The target was a polymerase beta nucleotidyltransferase domain-containing protein from Aspergillaceae.

Target sequence: MDNNLPEDVEAYLGGIVQRLTDHLKGQLVGVYLFGSASYGAYESGLSDLDVQAIVKDPLDTVDKQAVIHLLNQDALPCPAIKLEFVVYAQSAVYPASRHPRFELNLNTGHHQPDHISLDPANESSHWFLLDIAMGRKLGRNLHGLNITDAFGAIPRRLILEAIATSLDWHQANELNSANSVLNACRGW

Starting minibinder: MSKYDLEDFSDEELLVLMEAINMPRKASSEEEFQRKIKKHVPDEISPSLEPVIEEIQESYFKRRQ

Backbone model:
Amino acid sequence: MDNNLPEDVEAYLGGIVQRLTDHLKGQLVGVYLFGSASYGAYESGLSDLDVQAIVKDPLDTVDKQAVIHLLNQDALPCPAIKLEFVVYAQSAVYPASRHPRFELNLNTGHHQPDHISLDPANESSHWFLLDIAMGRKLGRNLHGLNITDAFGAIPRRLILEAIATSLDWHQANELNSANSVLNACRGW
Amino acid sequence: MSKYDLEDFSDEELLVLMEAINMPRKASSEEEFQRKIKKHVPDEISPSLEPVIEEIQESYFKRRQ
Repeated sequence: MDNNLPEDVEAYLGGIVQRLTDHLKGQLVGVYLFGSASYGAYESGLSDLDVQAIVKDPLDTVDKQAVIHLLNQDALPCPAIKLEFVVYAQSAVYPASRHPRFELNLNTGHHQPDHISLDPANESSHWFLLDIAMGRKLGRNLHGLNITDAFGAIPRRLILEAIATSLDWHQANELNSANSVLNACRGW
Repeated sequence: MSKYDLEDFSDEELLVLMEAINMPRKASSEEEFQRKIKKHVPDEISPSLEPVIEEIQESYFKRRQ
């Protein structure tokens, strides 16, 4: 497949891997590119980058803050619209979970303030489960353990549940105010 | 929710549906939405997928215009 990413995007992804490797060392299990950039649908100026990392053990607060500092716009400017970056401890994603609990969810980009979530209980877990299911099929390994060894296979029943939840979300969004819609468009 | 029998979809149809569900978060236009859907489905969308994808598209893009 011709997965022809721009050179500045490739350098950026390499920078993420290098910074995570240097800081986390043996704790880092792997780094993966998910989303449209992983399967040839990246569009310069329009697409974000979706990167996920797995660590051996849950991160403490110091490590979470260090990772945020290493990857924010001051430290490593994103050439795409934004970076969506998620870290899991390995046990949260292997074997597969109905509610994959991230250690860190960072969204950083040029035209919006950083969005940082350290508490997965405040997020709708079906989006993270669907991201993992798609990434296991279509993702690109940037570093470390093979994607299918790092992320457990999502049982079909859980995929169907997540899809049904997401369809209910779209119907509720159809009935709800513009404020709900703006959050769905911006806060992902 | 049971308007569609999701259990009848193949794994590859489910992948298209997962992308379609996630797309409104990230796509800025109906053209981008359709282009990304075509990446995962041959030249036509199966009849069972078409109404679900149209509902997502109408819910997200047409009501906002």

All structures and binding effects described here were computed, not measured.

## Mutant 1: I21M

I21M was predicted to be harmless. In binder helix 1, I21 had rested against target W127, I163, S166 and L167. Methionine kept the hydrophobic character, but the mutant could not be placed reliably, so the tie was uncertain. The starting design remained the reference.

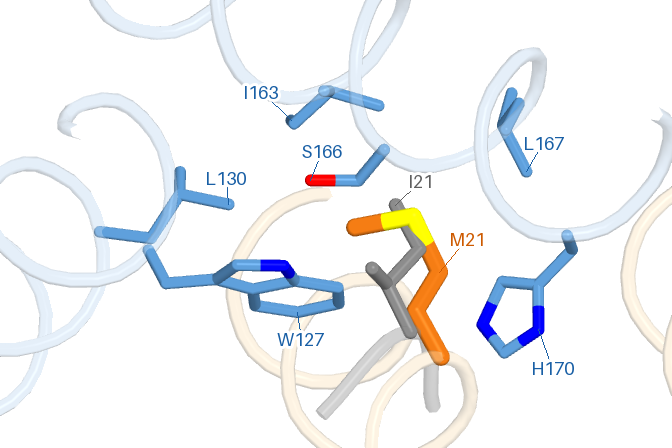
I21M near target W127, I163, S166 and L167, with the old side chain gray, the new one orange and target residues blue. In every panel, a dashed line is a polar contact in that particular model; only those that persist from model to model count as bonds in the text.

## Mutant 2: L6H

With L6H, the modelled interaction was essentially unchanged. The leucine, in the binder's N-terminal loop, had covered target I163 and A164. Whether the more polar histidine could do likewise was unclear because the pose was uncertain, and the swap was dropped.

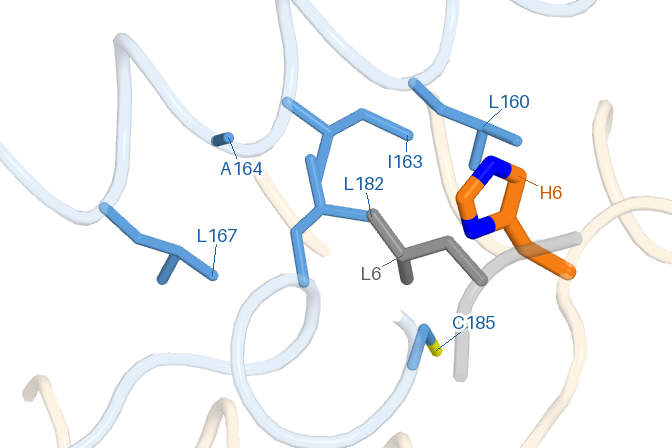
L6H near target I163, A164 and L167.

## Mutant 3: D11W and R64L

D11W with R64L scored level with the reference and was not retained. In helix 1, D11's salt bridge to target R156 gave way to tryptophan packing against K137 and I159, perhaps an even trade. Position 64, in helix 3, made no lasting contact with either side chain, while binder N22 lost target M134.

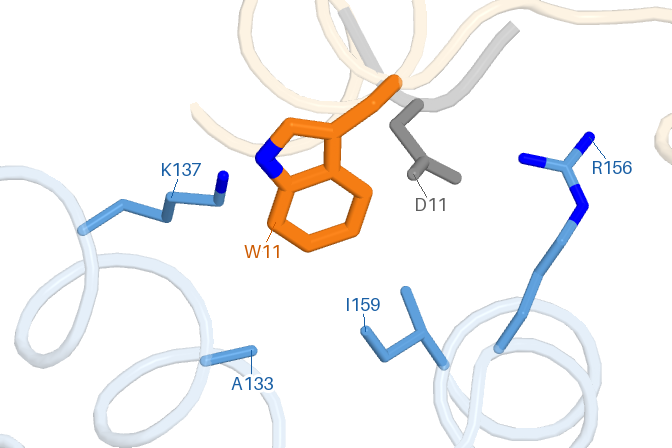
D11W with target K137, R156 and I159.

## Mutant 4: L6V and E19Y

The modelled interface deteriorated with L6V and E19Y, and both were discarded. Valine shortened the side chain that had reached target I163 and A164, while tyrosine replaced a helix 1 glutamate hydrogen-bonded to target Y39. With two swaps and no reliable pose, the cause remained open.

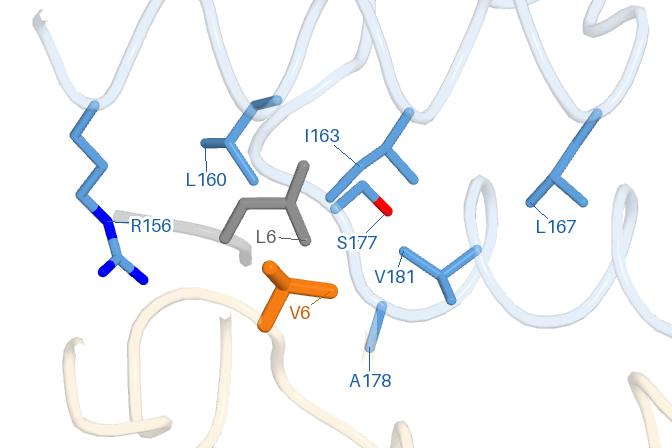
L6V near target L160, I163 and L167.

## Mutant 5: K36A and R64Y

K36A and R64Y together were predicted to be neutral, leaving the reference in place. K36, in helix 2, had only grazed target S36, and neither new residue engaged the target steadily, so there was apparently little to lose. Binder K62 gained contact with target E174 without evident benefit.

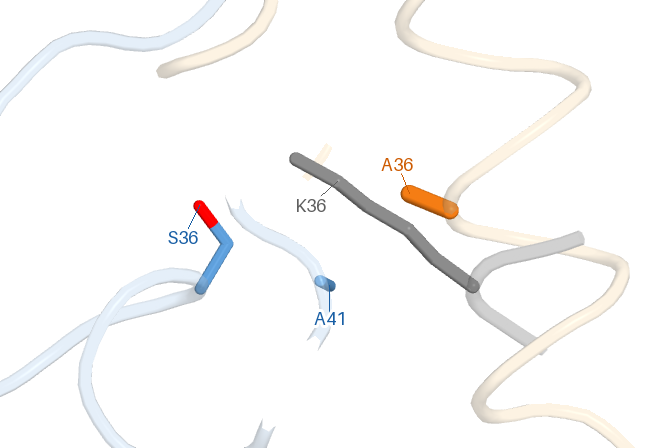
K36A near target S36 and A41.

## Mutant 6: E19R and H40Y

The mutant carrying E19R and H40Y was superior by the score and became the reference. R19 exchanged the glutamate's hydrogen bond to target Y39 for packing against Y39 and L138, which suited arginine's long aliphatic stem. In helix 2, H40 had leaned on Y39 alone, whereas Y40 also reached target S36 and A41 and hydrogen-bonded to S36.

The binder shifted, gaining contacts with target K137 and H170 but losing the salt bridges from its R25 and K26 to target E84 and D50, respectively. Broader packing may have outweighed those losses, although neither swap was tested alone.

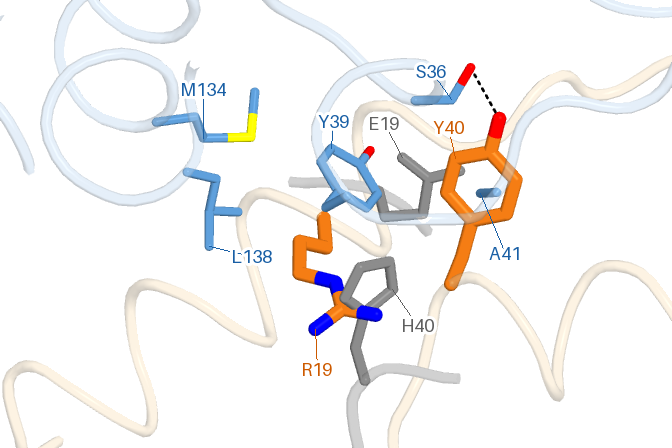
H40Y and E19R with target S36, Y39, A41 and L138, the old binder overlaid on the new pose.

## Mutant 7: Y60E

Y60E left the modelled interaction about as strong as before and was set aside. The helix 3 tyrosine had lain against target H170; glutamate found no stable partner, and neighbouring S59 also lost its hydrogen bond to H170. These contacts seemed dispensable in this pose.

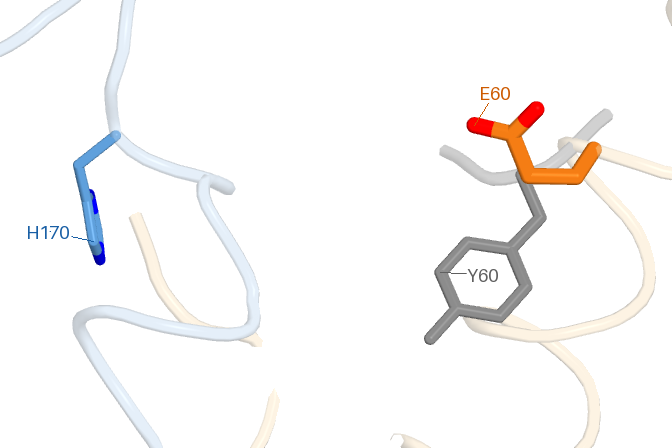
Y60E beside target H170.

## Mutant 8: L14Q

L14Q was predicted to be harmful and was rejected. L14 had extended from helix 1 onto target L160 and I163. The mutant's placement was uncertain, but a polar amide was probably a poor match for these aliphatic side chains.

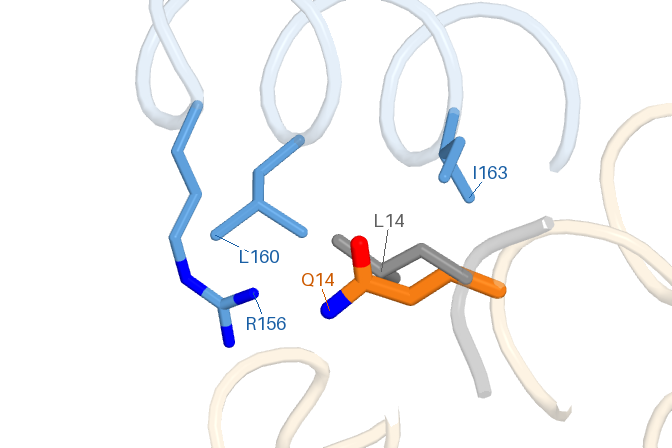
L14Q near target R156, L160 and I163.

## Mutant 9: L17D and K36N

The modelled interaction became far weaker with L17D and K36N, and the reference stood. L17, in helix 1, had packed against target I163, while K36 had merely brushed E43. No dependable pose emerged. Since alanine had been tolerated at 36, a charge facing hydrophobic I163 was the likelier cause, though it was not isolated.

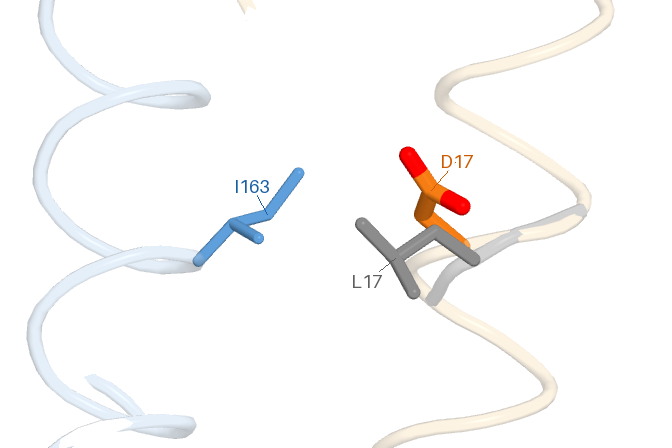
L17D beside target I163.

## Mutant 10: K36M

K36M was predicted to be helpful and was carried forward. Where lysine had scarcely reached target E43, methionine settled against both E43 and L46 in a target loop. Its long, uncharged side chain plausibly supplied packing that alanine had been too short to offer. The gain came despite binder K39 losing contact with E43, and S59 with H170.

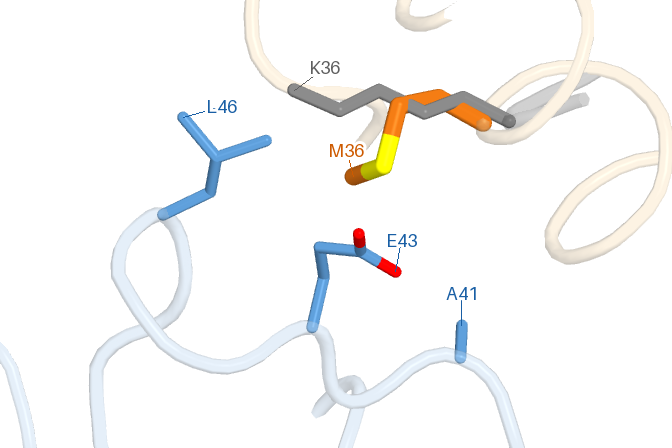
K36M with target A41, E43 and L46.

## Mutant 11: Y4D and E7F

Y4D combined with E7F was inferior by the score and was not kept. Both lay in the N-terminal loop. Aspartate gave up Y4's packing against target L167; phenylalanine preserved the backbone hydrogen bond to R156 but lost E7's contact with L160. The pose moved, and reduced coverage of the two leucines may have explained the decline.

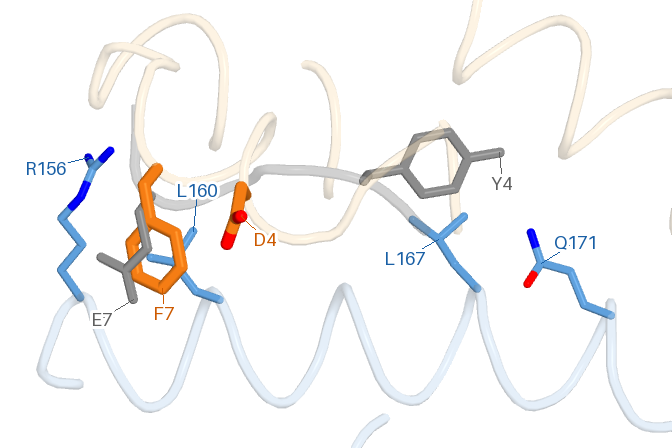
E7F and Y4D near target R156, L160 and L167.

## Mutant 12: L14K and R25M

With L14K and R25M, the modelled interface deteriorated sharply, and neither was retained. Lysine introduced a charge where L14 had met target L160 and I163. Methionine replaced a helix 1 arginine that, in the reference, hydrogen-bonded to H170 and touched L182. The pose was unreliable and the effects inseparable, but the result echoed L14Q.

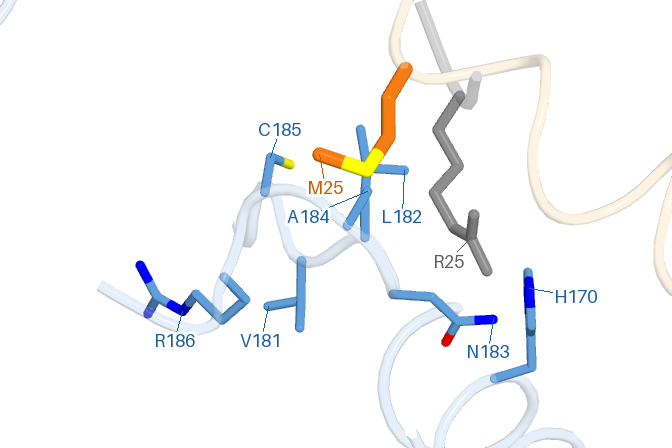
R25M near target H170 and L182, the mutant overlaid on the earlier design's pose.

## Mutant 13: R25Q, E55D and R63Y

R25Q, E55D and R63Y jointly made little difference to the score, so the reference was unchanged. In a shifted pose, Q25 only skimmed target W169, H170, R186 and G187, losing the arginine's hydrogen bond. In helix 3, position 55 had no steady partner before or after, and Y63 lost R63's faint contact with S177. R25 thus appeared replaceable, pointing further towards L14K in the preceding mutant.

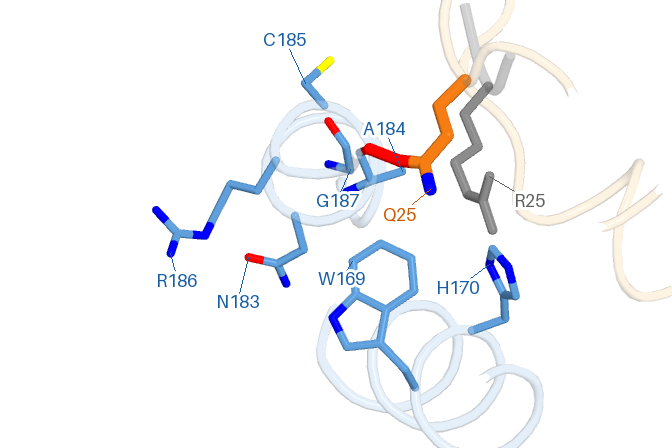
R25Q near target W169, H170, R186 and G187.

## Mutant 14: N22D, R35Y and I37V

N22D, R35Y and I37V strengthened the modelled interaction, giving a new reference. In helix 2, R35's salt bridge to target E43 was replaced by tyrosine packing against A41, E43 and L46, with a hydrogen bond to the A41 backbone. Position 37 stayed out of contact. In helix 1, N22 had grazed target Y39 and M134; D22 met W127 but lay near the like-charged D131.

As the pose shifted, binder I21 and P24 gained contacts with H170, while L14, L15 and M18 each lost a partner. The tyrosine's wider footprint offered a plausible, unproven explanation for the gain.

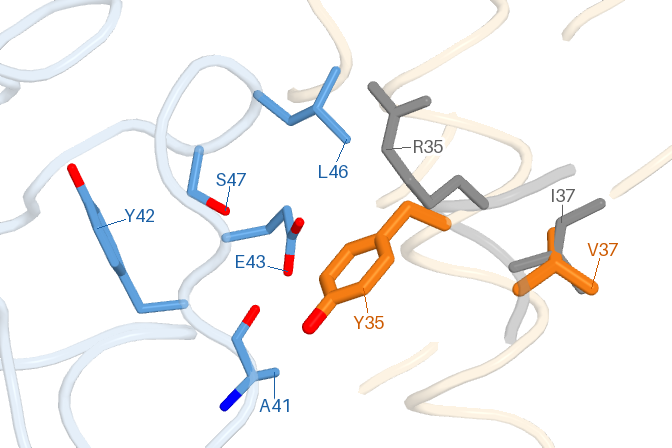
R35Y and I37V near target A41, E43 and L46, the old binder overlaid on the new pose.

## Mutant 15: P24L and Y60E

The modelled interface improved with P24L and Y60E, and both were kept. L24, in helix 1, packed against target H170 as proline had. Y60 had by then no steady contact, whereas E60 both touched H170 and hydrogen-bonded to it. Another shift restored the contacts of binder L14, L15 and M18 with I163, K137 and A133, respectively, while R19 and I21 lost some of theirs. Because Y60E alone had been neutral earlier, the benefit may have depended on L24 or the altered pose.

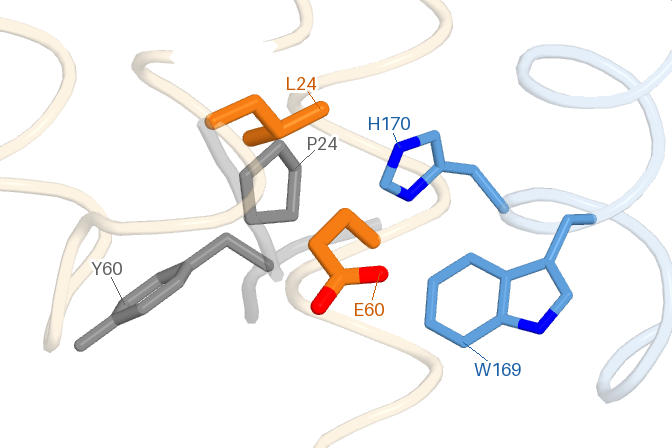
P24L and Y60E with target W169 and H170.

## The resulting design and the target's preferences

The best design combined E19R, N22D, P24L, R35Y, M36 in place of K36, I37V, H40Y and Y60E. It was far superior to the start by the score, and its interface was predicted with confidence.

Final sequence: MSKYDLEDFSDEELLVLMRAIDMLRKASSEEEFQYMVKKYVPDEISPSLEPVIEEIQESEFKRRQ

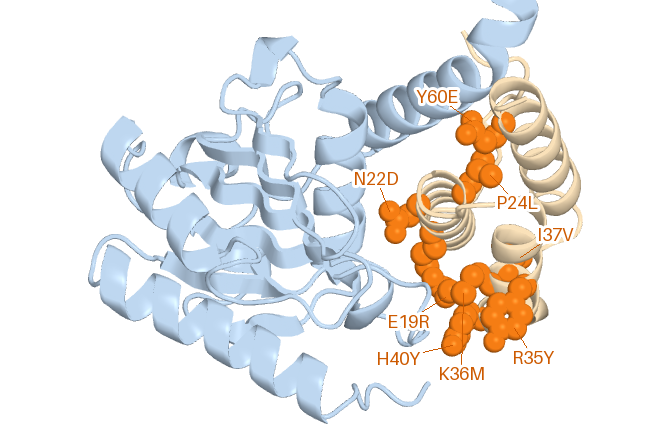
The final complex, with the target pale blue, the binder pale orange and side chains differing from the start as orange spheres.

The predictions favored hydrophobic binder residues at 6, 14, 15, 17, 18 and 21, covering the target's helical surface around W127, M134, L160 and I163. Target R156 anchored the binder through the backbone at 7 and 9 and a salt bridge with D11, although that bridge appeared exchangeable.

Against the target loop from Y39 to L46, the predictions favored long or aromatic side chains: arginine at 19, tyrosine at 35 and 40, and methionine at 36. Only the methionine's benefit was shown in isolation. Target H170 accommodated leucine at 24 together with glutamate at 60. Binder R25 and K26 ended up paired with target acidic residues, but designs had improved even while losing such salt bridges.

The clearest thing to avoid was a polar or charged residue at 14. Combined swaps also argued against aspartate at 17 and against stripping the N-terminal loop of its packing on L160 and L167.